Sequence changes in a nanobody designed against phosphoserine phosphatase 1

The starting design is a 123-residue nanobody that sets its three binding loops, CDR1 to CDR3, against a patch of helix, loop and strand on bacterial phosphoserine phosphatase 1. All structures and binding outcomes here are computed, not measured.

Target sequence: MLAPNVTIYFIRHGETDWNAAMRMQGQRDIPLNETGRAQAARNGRGLHESITNPDLYDYVASPLIRARETMEIVRGELGLPAAEYRTEPILKEIHFGEWEGFTWEELRAKAPEAIDARFDDPWNCTSPGGESYAMLSKRAEKWLISVKCDTVVVSHGGVSRCLRGLLLGLDHNEIPHLPVPQDQFLQINGNGLEWI

Starting nanobody: QVQLQESGGGLVQAGGSLRLSCTTSGRNLDIYRFSWFRQAPGEEREFVGAIFWLDGWTYYADSVKGRFTISRDNAKNTFYLQMNSLKTEDTAVYYCAARNALTTGRGLEPDYWGQGTQVTVSS

Numbering runs sequentially along each chain, without an antibody scheme, and residues belong to the nanobody unless marked as the target's. In CDR1, R33 forms a salt bridge with target E174. In CDR2, Y59 hydrogen-bonds to that glutamate and D55 to target H177, while F52 rests against both. W57 lies against target F119, N173 and H177 and bonds to the phenylalanine's backbone.

In CDR3, A101 and L102 cover target P179, P181 and W195, with backbone hydrogen bonds to target R164 and W195. T104 meets target L168 and L193. Each mutant is made from, and compared with, the best design so far, called the parent sequence.

Is G105R affinity-enhancing, affinity-reducing or affinity-neutral?

Prediction: Strongly affinity-enhancing, and this mutant becomes the parent sequence. In CDR3, glycine grazes target L168 and L170, and arginine only grazes the first. Elsewhere, R106 gains a hydrogen bond to the target L167 backbone and contact with target L168, while W57 reaches target P122. The benefit may therefore be indirect, through the shape of the loop.

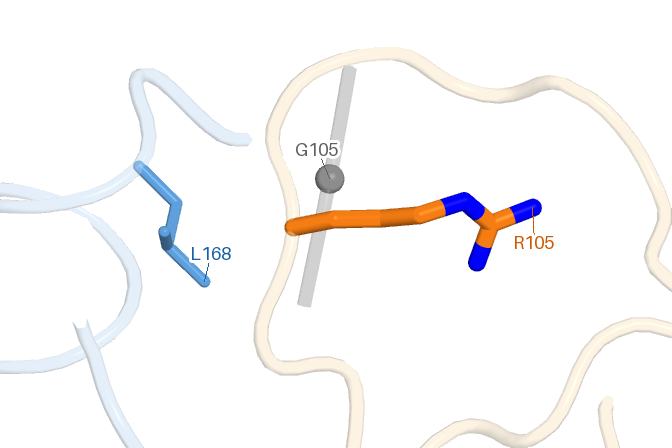
G105R beside target L168, with the old side chain in gray, the new one in orange and the target in blue. Only one of the repeated predictions is pictured each time, with dashes for its possible hydrogen bonds; the discussion ignores those that don't recur across predictions.

Does I31M/T104D reduce binding to the target?

Prediction: No, binding holds, and the parent sequence stays. In CDR1, methionine settles against target P179, which isoleucine only brushes. In CDR3, aspartate gives up threonine's packing against target L193, and R106 loses its hold on the target. Gains and losses may cancel.

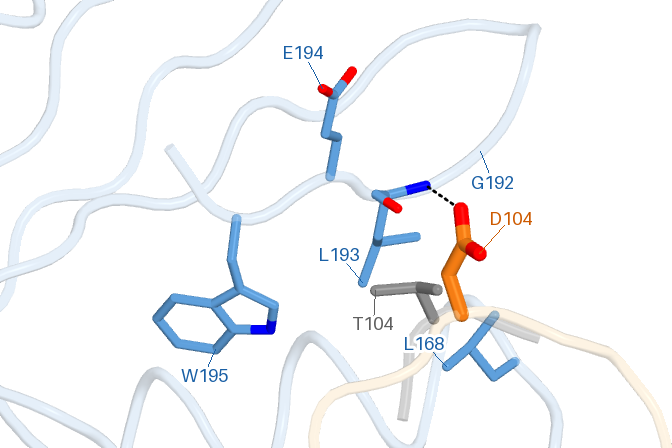
T104D with target L168, L193, E194 and W195.

Where does R33Y stand relative to the parent sequence in binding the target?

Prediction: Behind it. Tyrosine still lies against target E174, but a hydrogen bond replaces the salt bridge, and Y59 loses its contacts with that glutamate. This acidic spot appears to prefer a positively charged partner.

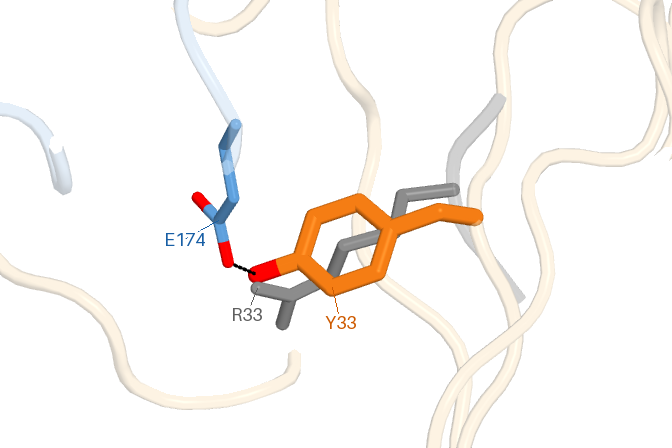
R33Y beside target E174.

Would ordering R33V/W57N give me a better binder than I have now?

Prediction: No, a far worse one. Valine hardly reaches target E174, and Y59 lets go of it, although R99 supplies a replacement salt bridge. Asparagine contacts and hydrogen-bonds to target H177 but abandons tryptophan's other partners. Both side chains shrink, and the loss cannot be assigned to either alone.

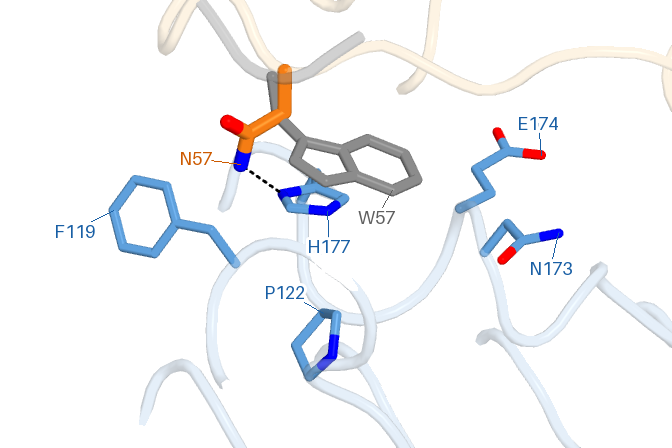
W57N with target F119, P122, N173 and H177.

Is W57Y worth synthesizing if my goal is tighter binding?

Prediction: Probably not; binding looks unchanged, so the parent sequence stays. Tyrosine keeps target H177, meets target D120 and hydrogen-bonds to target N173. Contacts with target F119 and P122 go, as does Y59's hydrogen bond. Another aromatic ring seems able to serve here through different contacts.

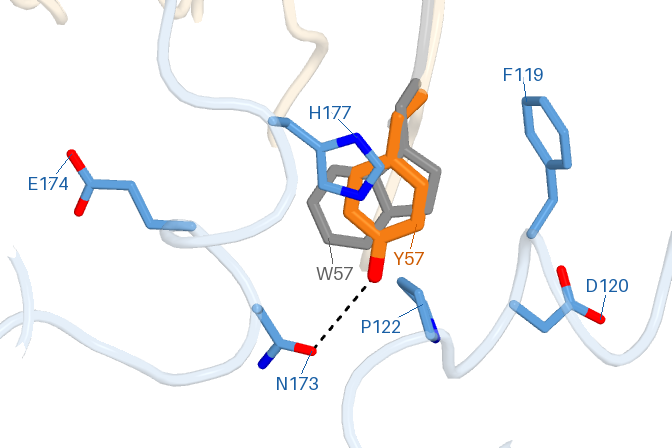
W57Y with target F119, D120, P122, N173 and H177.

How would you categorise the effect of W57T/L102W on affinity?

Prediction: Strongly affinity-reducing. The mutant cannot be placed reliably on the target, so there are no new contacts to explain the result. It removes a broad ring from CDR2 and adds bulk to CDR3, and either could contribute.

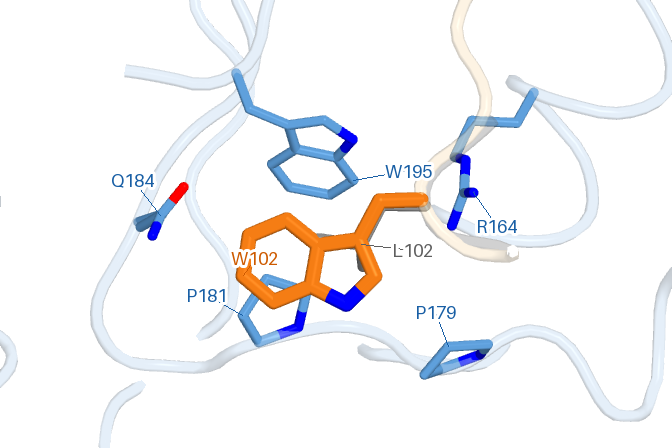
L102W with target R164, P179, P181, Q184 and W195.

Does L102W/L108Y weaken binding?

Prediction: Yes, it weakens it. Tryptophan keeps leucine's partners and adds target R164 and Q184. Further along CDR3, where L108 only skims target E174, tyrosine lies against target D171 and E174 and bonds to the aspartate's backbone. W57 trades target P122 for E174. These mostly added contacts do not explain the decline.

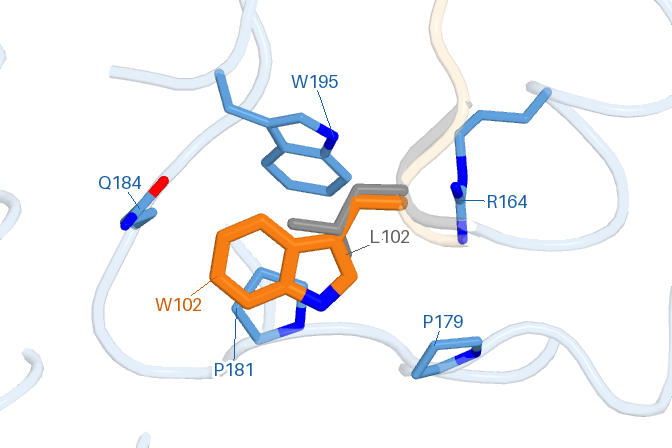
L102W among target R164, P179, P181, Q184 and W195.

Could you tell me how I31L compares with the parent sequence?

Prediction: Level with it, and the change is not kept. Leucine sits more fully against target P179 than isoleucine does, but extra nonpolar contact here seems to matter little.

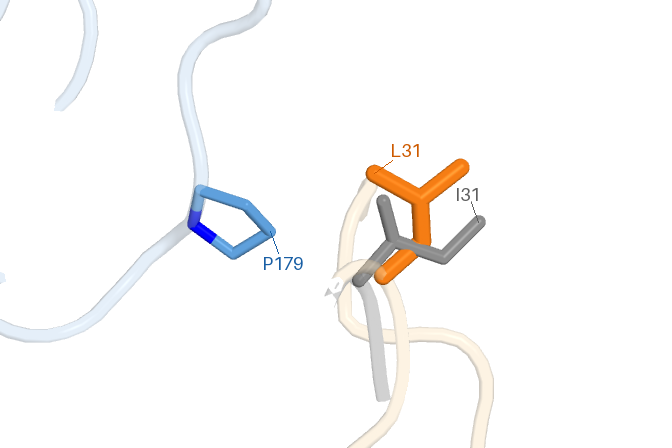
I31L beside target P179.

Would I get a better binder by ordering R105L?

Prediction: No, a worse one. Arginine's light touch on target L168 gives way to no lasting contact. R106 loses its bond to target L167, and W57 and Y59 each lose some packing. This fits the idea that arginine supports contacts made by other residues.

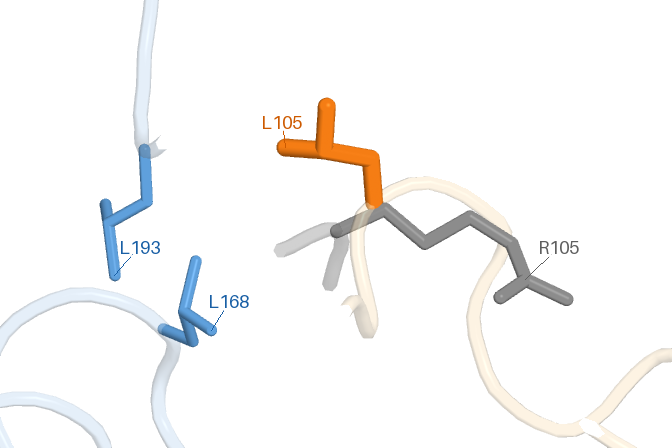
R105L with target L168 and L193.

For tighter binding, is I31T/W57Y worth making?

Prediction: Probably not; binding looks the same, and neither change is kept from this mutant. Threonine, like isoleucine, only brushes target P179. Tyrosine rests against target F119 and H177 and bonds to target N173 in place of tryptophan's backbone partner, again suggesting that either ring will do.

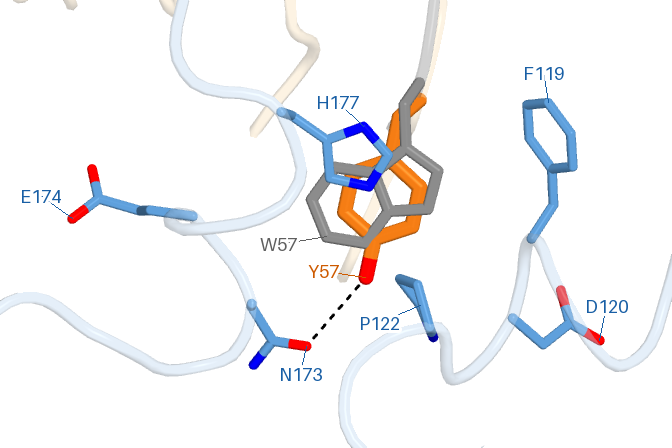
W57Y among target F119, D120, P122, N173 and H177.

Does D55L count as affinity-enhancing, affinity-reducing or affinity-neutral?

Prediction: Strongly affinity-reducing. Leucine cannot make aspartate's hydrogen bond to target H177 and merely grazes target M22. Nearby W57 loses its bond to target F119 and its packing against target P122 and N173. The aspartate probably helps anchor this part of CDR2.

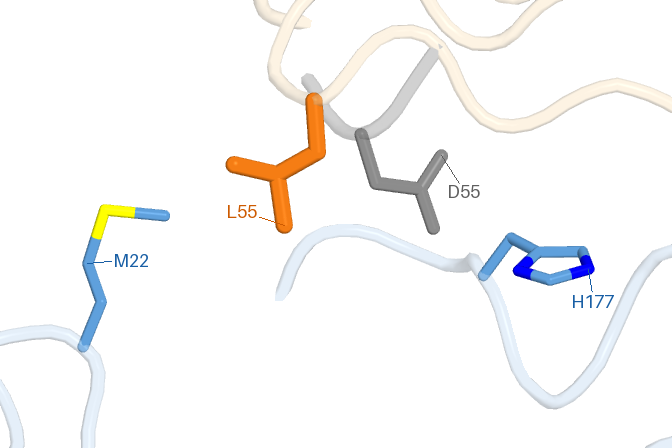
D55L with target M22 and H177.

Does I31T/L108N reduce binding to the target?

Prediction: No, it increases it, and both changes enter the parent sequence. Position 31 still only brushes target P179. Where L108 skims target E174, asparagine hydrogen-bonds to the backbone of target G169 and D171 and to the aspartate's side chain, and nestles against target L170 and D171. An amide can both donate and accept hydrogen bonds, which plausibly suits this loop, though the mutant does not separate the two changes.

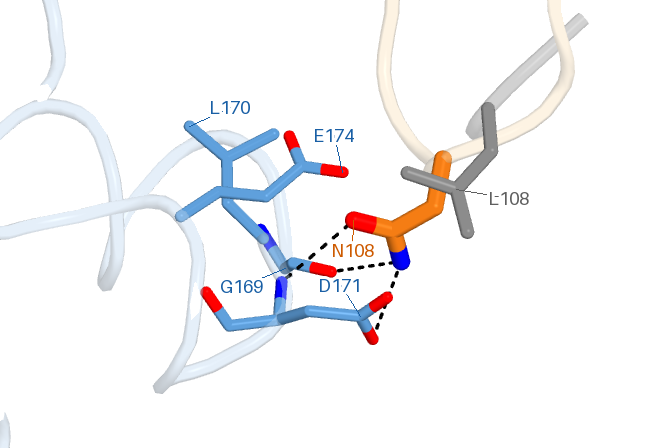
L108N with target G169, L170, D171 and E174.

Where does R105S stand against the parent sequence?

Prediction: Behind it. Serine and arginine both make only glancing contact with target L168, so the contacts leave the difference unexplained.

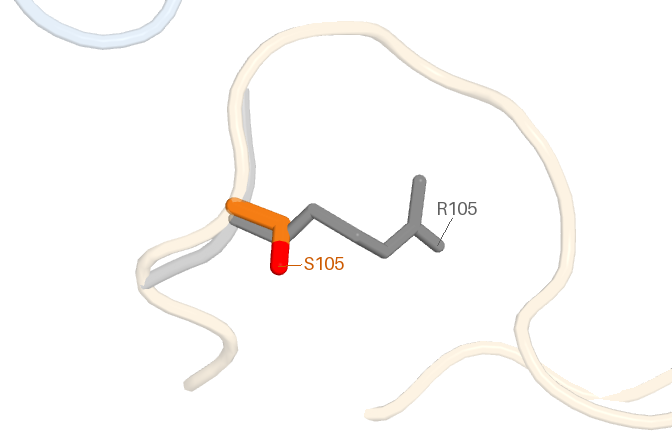
R105S, with no target residue near enough to be drawn.

Would ordering Y59G/G107A improve on the binder I have?

Prediction: No, it gives a worse binder. Glycine loses tyrosine's bond to target E174 and its contact with target N173. In CDR3, alanine loses glycine's backbone-to-backbone bond with target L168, and L102 and T104 also lose hydrogen bonds. New packing by D55 and T103 apparently fails to compensate. Either change, or both, could be responsible.

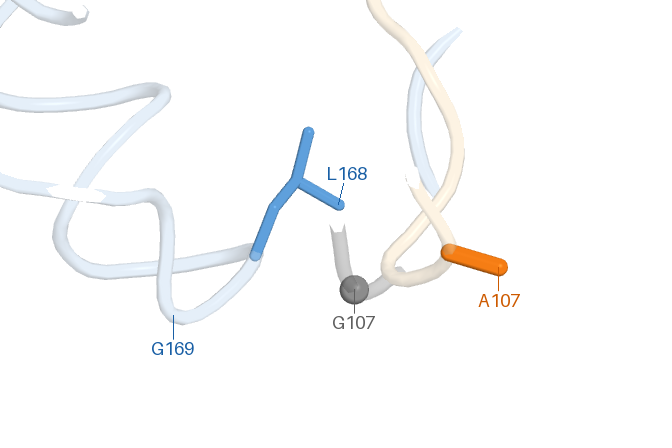
G107A with target L168 and G169.

Is N108T worth synthesizing for tighter binding?

Prediction: No, it probably binds worse. Threonine only skims target G169, L170 and D171, without asparagine's hydrogen bonds. At target E174, R99 gains a salt bridge while R33 loses packing. This single change suggests that polarity alone is insufficient at 108, and that the amide's reach and geometry matter.

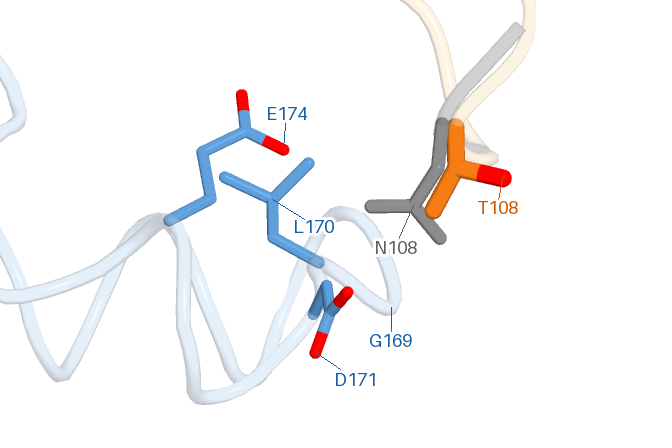
N108T with target G169, L170, D171 and E174.

Which category fits R105W: affinity-enhancing, affinity-reducing or affinity-neutral?

Prediction: Strongly affinity-reducing. Tryptophan presses against target L170, whereas arginine only grazes target L168, but the nanobody shifts on the target. R33 and W57 lose some packing, and T104 loses its bond to the target L193 backbone. The bulky ring seems to win a local contact at the expense of the overall fit.

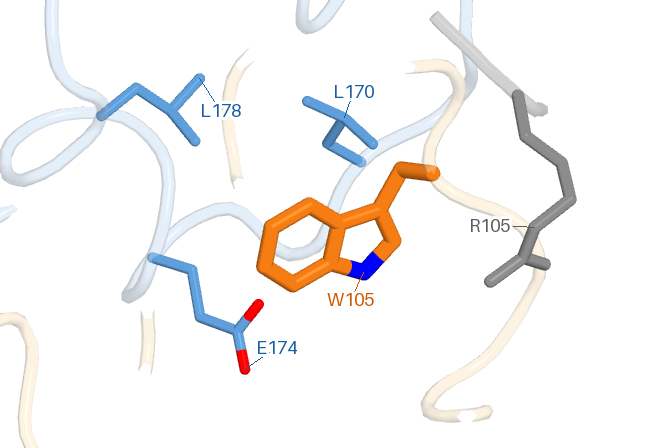
R105W with target L170, E174 and L178.

Does F52Y reduce binding?

Prediction: Yes, it reduces it. The ring stays against target H177, but a hydrogen bond replaces its packing against target E174. W57 loses target P122, and N108 loses target G169 and L170. Accommodating the added hydroxyl may disturb both CDR2 and CDR3.

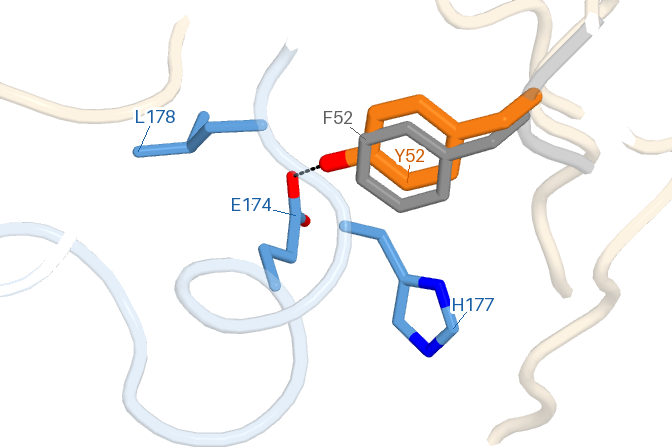
F52Y with target E174, H177 and L178.

The best design in the series is I31T/G105R/L108N. It is predicted to bind far better than the starting design, and its interface is modelled with confidence.

Its sequence: QVQLQESGGGLVQAGGSLRLSCTTSGRNLDTYRFSWFRQAPGEEREFVGAIFWLDGWTYYADSVKGRFTISRDNAKNTFYLQMNSLKTEDTAVYYCAARNALTTRRGNEPDYWGQGTQVTVSS

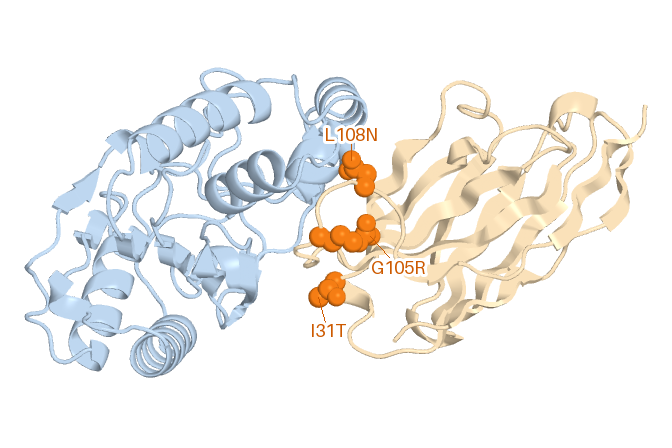
The final complex, with the target pale blue, the nanobody pale orange and the side chains changed by I31T/G105R/L108N as orange spheres.

What does this target want from a binder? Around the helical target residues E174 and H177, the predictions favor a positive charge at 33, phenylalanine at 52, a hydrogen-bonding aspartate at 55 and tryptophan or tyrosine at 57. Along target L167 to D171, they favor asparagine at 108 and arginine at 105, which outranks glycine, leucine, serine and tryptophan despite little direct contact. Y59, A101, L102, T104, R106 and G107 also carry the modelled interface, though none is changed alone. Position 31 appears tolerant.

The predictions argue against tyrosine at 33 or 52, leucine at 55 and threonine at 108. With less certainty, because the changes come in pairs, they also disfavor small side chains at 57, large aromatic ones at 102 and 108, and replacing Y59 and G107. Above all, they favor preserving the existing hydrogen bonds and fit over adding contact through bulk.